The antibody covered a patch of helices and loops on its target, an HNH endonuclease signature motif containing protein from Proteus. This surface mixed cysteines and aromatic rings with acidic and basic side chains.

Target sequence: MGIKISPMKKLKVFNKTKGECSYCGAILNKGNFVIDHVHPRARGGDNNIDNLLPSCYSCNLSKGAKSLRQFRRMCAFKETFHTSLFNQPQVDYLFENDLAVNMGVDMNFIFHFENMGVTHETI

Starting antibody Fv: VH: EVQLVQSGPEVKKPGASIKVSCRASGYTFTRPISTWVRQAPGQGLEWMGWINFDSGVTNSAQKFQGRVTMTTDTSTSTAYMEVRSLRSDDTAVYYCARGGPENFNYRSLQYWGQGTLVTVSS VL: DIVMTQSPLSLPVTLGQPASISCRSSRGLVNIHGITLLNWFQQRPGQSPRRLIHNASNRDSGVPDRFSGSGSRTDFTLKISRVEAEDVGVYYCMQSFGSPQTFGQGTKVEIK

Predicted complex (target, then binder):
Amino acid sequence: MGIKISPMKKLKVFNKTKGECSYCGAILNKGNFVIDHVHPRARGGDNNIDNLLPSCYSCNLSKGAKSLRQFRRMCAFKETFHTSLFNQPQVDYLFENDLAVNMGVDMNFIFHFENMGVTHETI
Amino acid sequence: EVQLVQSGPEVKKPGASIKVSCRASGYTFTRPISTWVRQAPGQGLEWMGWINFDSGVTNSAQKFQGRVTMTTDTSTSTAYMEVRSLRSDDTAVYYCARGGPENFNYRSLQYWGQGTLVTVSS
Amino acid sequence: DIVMTQSPLSLPVTLGQPASISCRSSRGLVNIHGITLLNWFQQRPGQSPRRLIHNASNRDSGVPDRFSGSGSRTDFTLKISRVEAEDVGVYYCMQSFGSPQTFGQGTKVEIK
Repeated sequence: MGIKISPMKKLKVFNKTKGECSYCGAILNKGNFVIDHVHPRARGGDNNIDNLLPSCYSCNLSKGAKSLRQFRRMCAFKETFHTSLFNQPQVDYLFENDLAVNMGVDMNFIFHFENMGVTHETI
Repeated sequence: EVQLVQSGPEVKKPGASIKVSCRASGYTFTRPISTWVRQAPGQGLEWMGWINFDSGVTNSAQKFQGRVTMTTDTSTSTAYMEVRSLRSDDTAVYYCARGGPENFNYRSLQYWGQGTLVTVSS
Repeated sequence: DIVMTQSPLSLPVTLGQPASISCRSSRGLVNIHGITLLNWFQQRPGQSPRRLIHNASNRDSGVPDRFSGSGSRTDFTLKISRVEAEDVGVYYCMQSFGSPQTFGQGTKVEIK
């Protein structure tokens, strides 16, 4: 039996952010929203409610299989430069070597769900 | 042409409740959120919360949780906001507002009602 | 909560002269889509607020082109290139990034 996310769990996920996209705050449709695995399934993420956030299609597509840390780095970079100048490995290099702050990147970028005080599984 | 028309002014005693209505007309709603904002005399604007009239989900400022109830009647395109256990510092003009068609800025409050003055005095 | 700080709070101006209102947020207002979630409102005496500018710099339909918005991340400006008598009122910035949504304190514009 494959493990699928039940309709009841989908509703619980929707309500975690009061029907708002976890990343951008967009108003979500109860019957048509995306469930994002914070820790991606491709990297061993599970269907525990603590690993699930509601998302709009656009944000889910942008996150893809990135870890939350990788996604945050990319979003912080785009906030500063208003473009995708660098790929994920290049952005990761700049952060890991303390170069991003010298380029003016805001190291305190947060997502909408964090501004709401919603937590996620840290492991 | 979008219009938000609110119920008229009211005078209340402390401890009473007030229910303000806000009827929308003039378009098909692509943004089902009705937002409530108040303004005490001589003061700035204060966000109270919103209701999604498609899903019934609400979000309210912490200071109003437990005292404020937001509801909708979709058949009349009307949103309601009720404040219970009124205090004198609840005296304010209460506005309803809705967002416009902008992508990714859904609560930017393009449309506003005319406001409803609620006076709470002993 | 995201704190929005306006300056000045009172702005007496001469007709025909420029006016400039500053708004600072306690954190960046750019969302994942690159949209700056900062809006400007005008409240004329005795009236409801009216949105002038959305997304920091986009003038609403029907708003005169003497109004312009600019800014980046946390520092925003509303400019009136040549003030007219009808521009008297209180101007508010508001962020729509977070919950709760929050307004600046307001800037009262009046004619000298």

Structures and outcomes alike came from prediction, and none was measured experimentally. Antibody residues carry the prefix HC (heavy chain) or LC (light chain) and are numbered sequentially along each chain, without an antibody numbering scheme. Unprefixed residues belong to the target.

In the starting model, the heavy chain lay against the loop running from Lys18 to Ile27, where HC Arg107 formed a salt bridge with Glu20. LC Ile32 sat in a hydrophobic cluster of Tyr23, Cys24, Cys59, Phe71 and Cys75. Each candidate was built from and compared with the best design so far, termed the reference.

The first candidate combined HC Asn105 to Gly with HC Tyr106 to His in CDR-H3, and the modelled interface improved greatly. The histidine kept the tyrosine's packing against Ala26 and Ile27 and added a hydrogen bond to Glu20, whose carboxylate suits an imidazole donor. HC Phe104 settled onto Cys24, Gly25 and Ala26, although HC Arg107 lost its bond to the Gly25 backbone. Neither residue at HC 105 made steady contact, so the glycine may have acted through loop flexibility. This candidate became the reference.

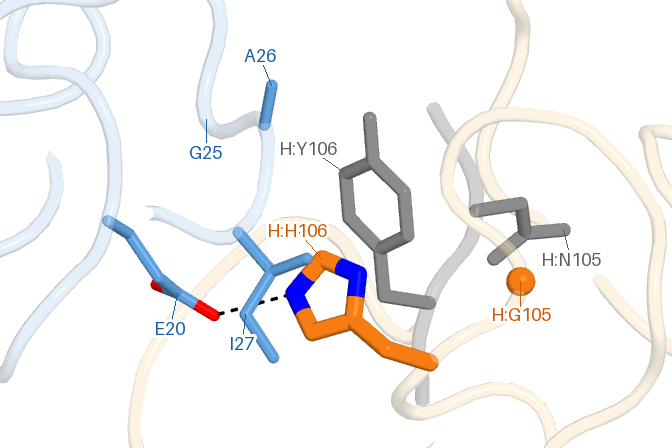
HC Tyr106 to His and HC Asn105 to Gly near Glu20 and Gly25 to Ile27, with the old binder laid onto the new pose (old side chains gray, new orange, target blue). Each close-up shows one of several predicted models, with close polar atoms joined by dashes; some don't hold up in repeat predictions, and the text doesn't count them.

Substituting HC Asn52 to Tyr and HC Asp54 to Tyr in CDR-H2, together with LC Arg27 to Tyr in CDR-L1, was predicted to impair binding severely. The original residues had made glancing contact at most, and the candidate had no reliable pose. The added rings may have crowded the edge of the interface, but no contacts were available to test this.

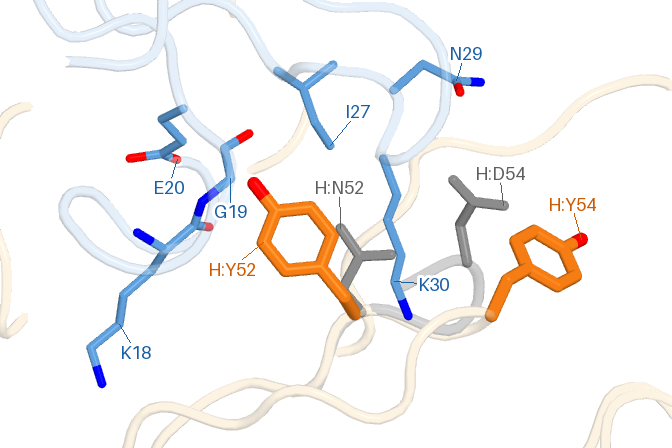
HC Asn52 to Tyr and HC Asp54 to Tyr, laid onto the earlier pose near Lys18, Glu20, Ile27 and Lys30.

With HC Phe104 to Leu and the reversion HC His106 to Tyr, the modelled interaction became weaker. Leucine reached only Ala26, whereas the flat ring had also covered Cys24 and Gly25. The tyrosine bonded to the Gly25 backbone but lacked the histidine's bond to Glu20. Either loss could have contributed, and the reference stood.

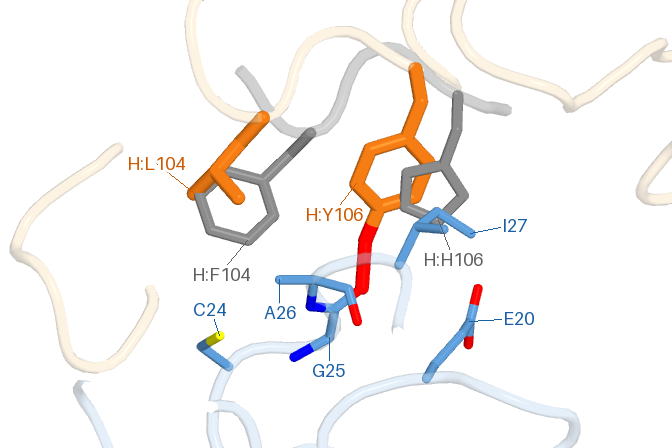
HC His106 to Tyr and HC Phe104 to Leu beside Glu20 and Cys24 to Ile27.

HC Phe104 to Tyr, accompanied by LC Val30 to Ile and LC His33 to Lys in CDR-L1, was predicted to improve binding. The tyrosine preserved the aromatic cover over Cys24 to Ala26, and the isoleucine, like the valine, only brushed Glu79. The lysine still packed against Cys24, while its long, amine-tipped side chain reached Ser58 to form a hydrogen bond. That bond was a plausible source of the gain, though it was not tested alone. All three substitutions were carried forward.

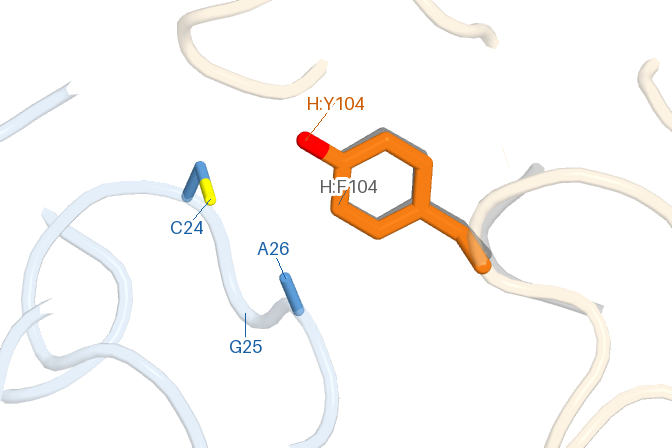
HC Phe104 to Tyr against Cys24, Gly25 and Ala26.

The next candidate carried HC Arg31 to Phe, HC Tyr104 to Lys and LC Ile32 to Val, and its modelled interface deteriorated sharply. Lysine made no steady contact where the ring had lain, and the shorter valine no longer reached Cys59 or Phe71. The CDR-H1 phenylalanine lost the arginine's faint contact with Ile27, and the bond from HC His106 to Glu20 also disappeared. Thinner packing by both chains probably contributed.

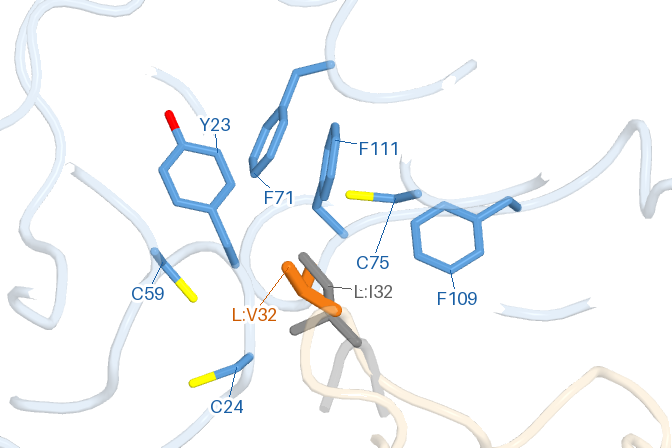
LC Ile32 to Val among Tyr23, Cys24, Cys59, Phe71, Cys75, Phe109 and Phe111.

When LC Ile32 to Met, LC Leu37 to Phe and LC Ser99 to Tyr were introduced together, the modelled interaction grew stronger. Methionine, flexible and well suited to sulfur-containing and aromatic neighbours, kept the isoleucine's contacts except Phe111. LC Phe37 only grazed Cys24. The largest change in contacts came in CDR-L3, where the serine had scarcely reached Asn115 and the tyrosine now packed against Glu20, His112 and Met116, hydrogen bonding to Glu20. HC Arg107 also gained bonds to His112 and the Gly25 backbone. The candidate became the new reference.

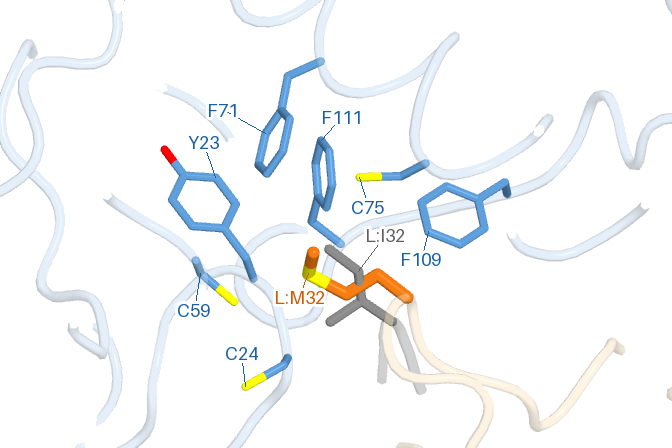
LC Ile32 to Met among Tyr23, Cys24, Cys59, Phe71, Cys75, Phe109 and Phe111.

A candidate bearing HC Thr58 to Val, LC Asn31 to Asp and LC Tyr99 to Thr was predicted to bind far more weakly and could not be placed with confidence. In the reference, HC Thr58 had been marginal, but LC Asn31 had bonded to the Cys24 backbone. Aspartate lacks the amide donor of asparagine, and threonine was probably too short to span Glu20, His112 and Met116.

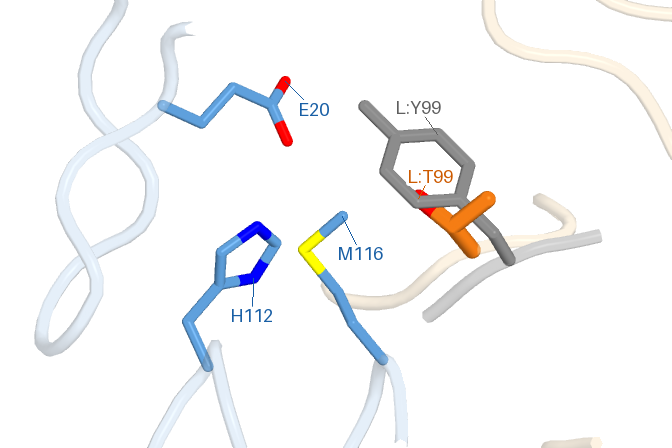
LC Tyr99 to Thr beside Glu20, His112 and Met116.

Pairing LC Ile30 to Tyr with LC Phe97 to His left predicted binding essentially unchanged. The tyrosine extended beyond Glu79 to Phe109 and Asp106, hydrogen bonding to the latter, while the framework residue LC Arg73 lost its salt bridge to that same aspartate. The histidine bonded to Asn115 but gave up the phenylalanine's packing on Ile110. Gains and losses appeared to cancel, and the reference was kept.

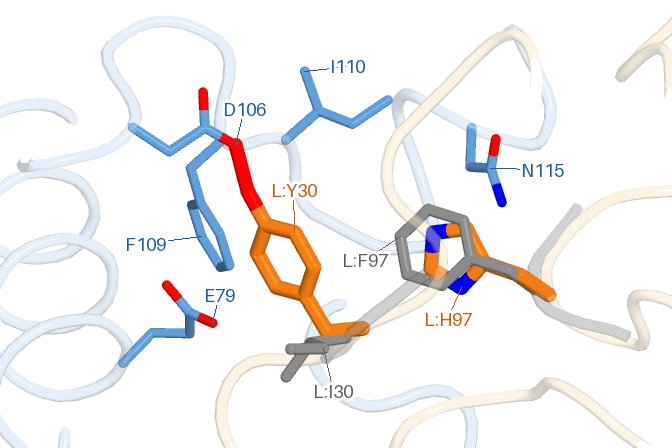
LC Ile30 to Tyr and LC Phe97 to His near Glu79, Asp106, Phe109, Ile110 and Asn115.

After HC Pro32 to Leu in CDR-H1, with HC Ser55 to Lys and HC Val57 to Ile in CDR-H2, the modelled interface deteriorated greatly. The original residues had packed against Ile27, Phe14 and Lys18, respectively. The antibody adopted a different pose, in which none of the replacements made steady contact. Larger side chains may have fitted poorly here, and a new lysine near Lys18 may have been repelled.

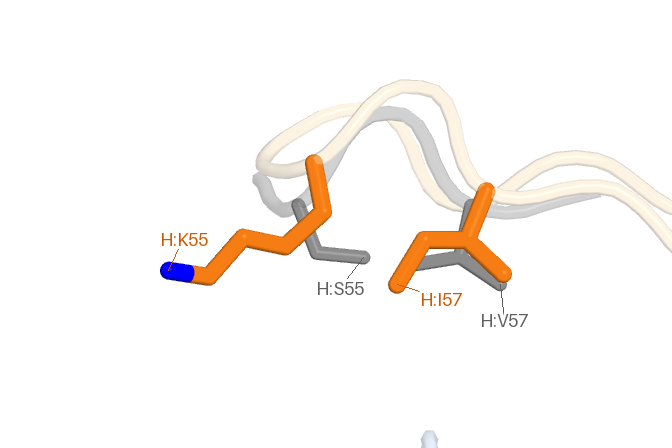
HC Val57 to Ile and HC Ser55 to Lys, with the old binder laid onto the new pose and no target residue close enough to draw.

The combination of HC Tyr104 to His, LC Arg27 to Tyr and LC Tyr99 to Trp made the modelled interaction much weaker. The histidine kept the ring's packing and even added backbone bonds to Cys24 and Ala26. However, LC Tyr27 lacked the arginine's bond to the Asn108 backbone, and the tryptophan retained Glu20 and Met116 but lost His112. LC Phe97 also lost its Ile110 packing and its backbone bond to Asn115, suggesting that the bulkier rings had disturbed the light chain's fit.

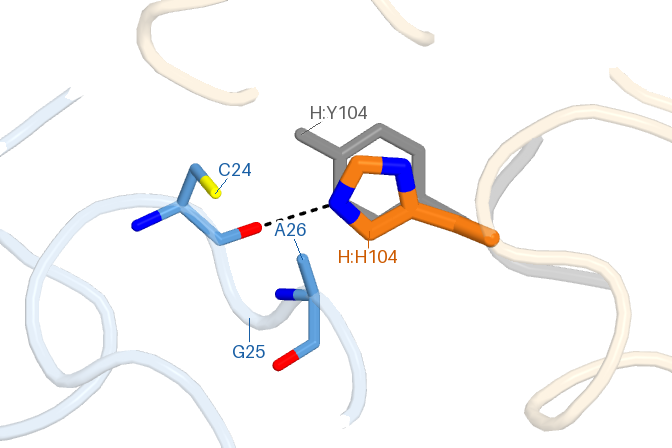
HC Tyr104 to His against Cys24, Gly25 and Ala26.

Two reversions, HC His106 to Tyr and LC Ile30 to Val, were predicted to impair binding strongly. The pose changed: the tyrosine lay against Asn108 to Ile110 and Asn115, away from the histidine's partners Glu20 and Gly25 to Ile27, and the valine lost Glu79. Both residues had been accommodated in the starting design, so their effect probably depended on the surrounding substitutions.

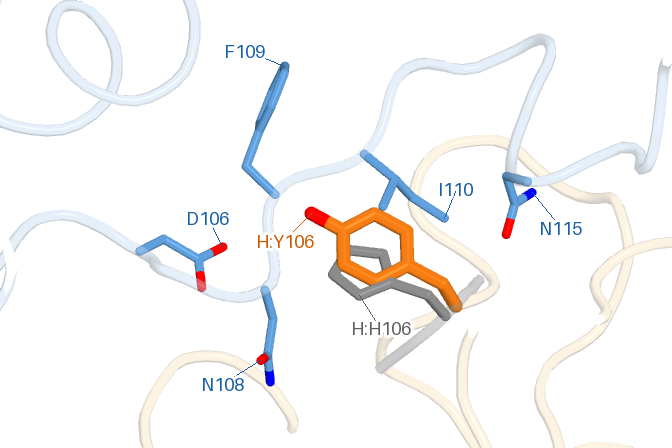
HC His106 to Tyr near Asp106, Asn108, Phe109, Ile110 and Asn115, with the old binder laid onto the new pose.

LC Met32 to Leu with LC Tyr99 to Leu gave a much poorer modelled interface. LC Leu32 remained in the hydrophobic cluster, exchanging Phe71 for Phe111. LC Leu99, which has no hydroxyl to offer, lost Glu20 and His112 and touched Lys18 and Met116. The bonds from HC Asn59 to Lys18 and from HC Arg107 to Gly25 also went, suggesting that the tyrosine had helped to seat the heavy chain.

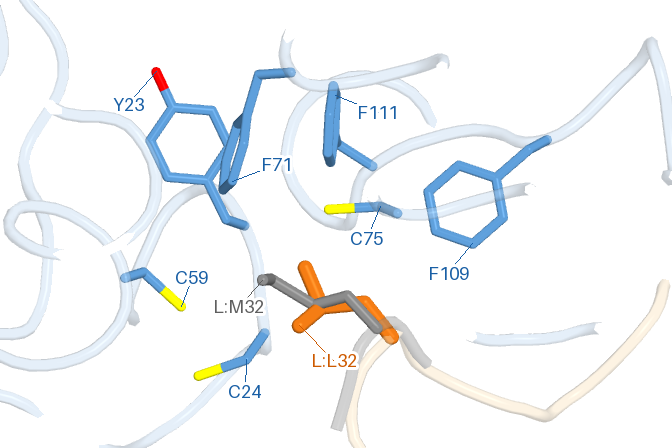
LC Met32 to Leu among Tyr23, Cys24, Cys59, Phe71, Cys75, Phe109 and Phe111.

For LC Ile30 to Val together with LC Gly98 to Pro, predicted binding fell steeply. The valine still packed on Glu79, and the proline packed on Asn115, which the glycine had barely reached. Elsewhere, contacts with Phe14, Asn108 and Phe109 were lost. Proline may have strained CDR-L3, but the contacts did not fully explain so large an effect.

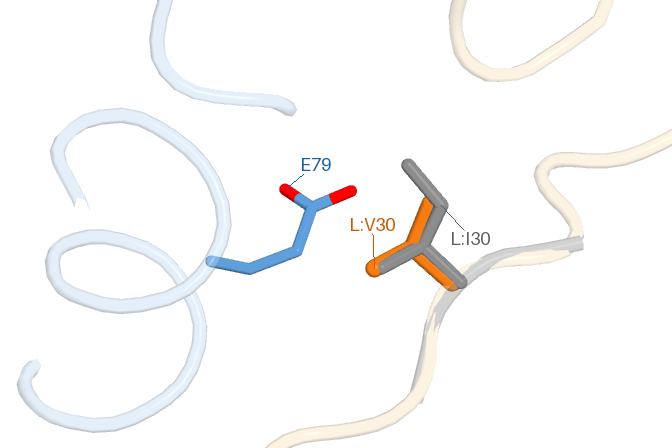
LC Ile30 to Val beside Glu79.

The modelled interaction weakened greatly with HC Val57 to Gln, HC His106 to Ser and LC Phe97 to Leu. The glutamine kept Lys18 and added a hydrogen bond to Asn15. The small serine, however, lost the histidine's bonds to Glu20 and Gly25 and only skimmed Ile27, while the leucine lost Ile110 and the backbone bond to Asn115. One new peripheral bond apparently could not offset the removal of both rings.

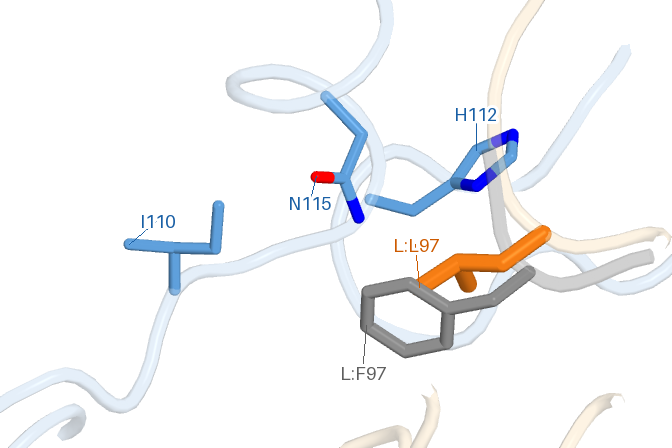
LC Phe97 to Leu near Ile110, His112 and Asn115.

Introducing HC Asn59 to Arg, LC Met32 to Ser and LC Phe97 to Tyr was predicted to impair binding severely, and no dependable pose emerged. Serine would be expected to leave the hydrophobic cluster unfilled, and arginine would put positive charge beside Lys18, to which the asparagine had bonded. The part played by the added hydroxyl at LC 97 was unknown.

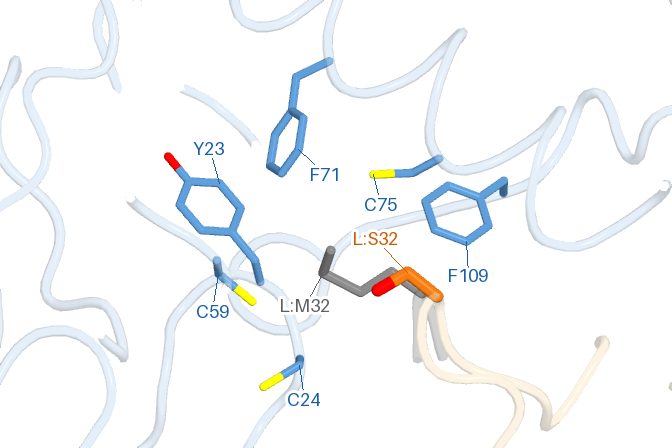
LC Met32 to Ser, laid onto the earlier pose among Tyr23, Cys24, Cys59, Phe71, Cys75 and Phe109.

With HC Asn59 to Phe and LC Tyr99 to Leu, the modelled interface deteriorated markedly. The phenylalanine packed on Lys18 but could not hydrogen bond to it, and the leucine made only faint contact with Glu20 and Met116. HC His106 lost its bond to Glu20 as well, so the polar network around that glutamate appeared to depend on contributions from both chains.

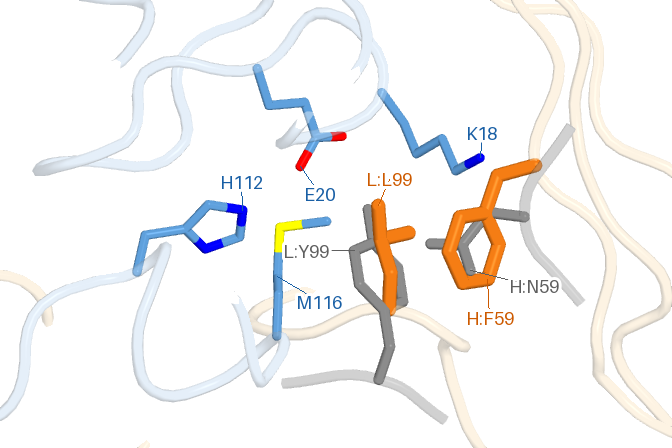
LC Tyr99 to Leu and HC Asn59 to Phe near Lys18, Glu20, His112 and Met116.

The best design overall was therefore the sixth candidate, which had a confidently modelled interface and was predicted to bind far better than the start. It carried HC Tyr104, Gly105 and His106, with LC Ile30, Met32, Lys33, Phe37 and Tyr99.

Final sequence: VH: EVQLVQSGPEVKKPGASIKVSCRASGYTFTRPISTWVRQAPGQGLEWMGWINFDSGVTNSAQKFQGRVTMTTDTSTSTAYMEVRSLRSDDTAVYYCARGGPENYGHRSLQYWGQGTLVTVSS VL: DIVMTQSPLSLPVTLGQPASISCRSSRGLINMKGITFLNWFQQRPGQSPRRLIHNASNRDSGVPDRFSGSGSRTDFTLKISRVEAEDVGVYYCMQSFGYPQTFGQGTKVEIK

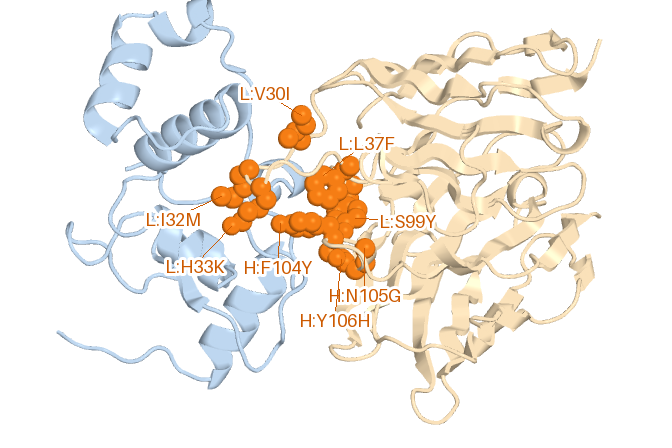
The whole final complex, with the target pale blue, the binder pale orange and side chains that differ from the start as orange spheres.

Because substitutions were always made in groups, preferences at single positions remained inferences. The predictions favored surrounding Glu20 with hydrogen-bond donors and positive charge, supplied by HC His106, HC Arg107 and LC Tyr99, whose ring also covered His112 and Met116. They favored phenylalanine or tyrosine at HC 104 over Cys24 to Ala26, and a hydrophobic side chain at LC 32, such as methionine or isoleucine, able to reach Cys59 and Phe71. Around these lay supporting polar contacts: HC Asn59 with Lys18, LC Asn31 with the Cys24 backbone, LC Lys33 with Ser58 and LC Arg27 with the Asn108 backbone. The predictions disfavored candidates that shortened LC 32, removed the rings at HC 104, HC 106, LC 97 or LC 99, replaced LC Tyr99 even with tryptophan, put proline at LC 98, or added bulk or positive charge to CDR-H2 near Lys18.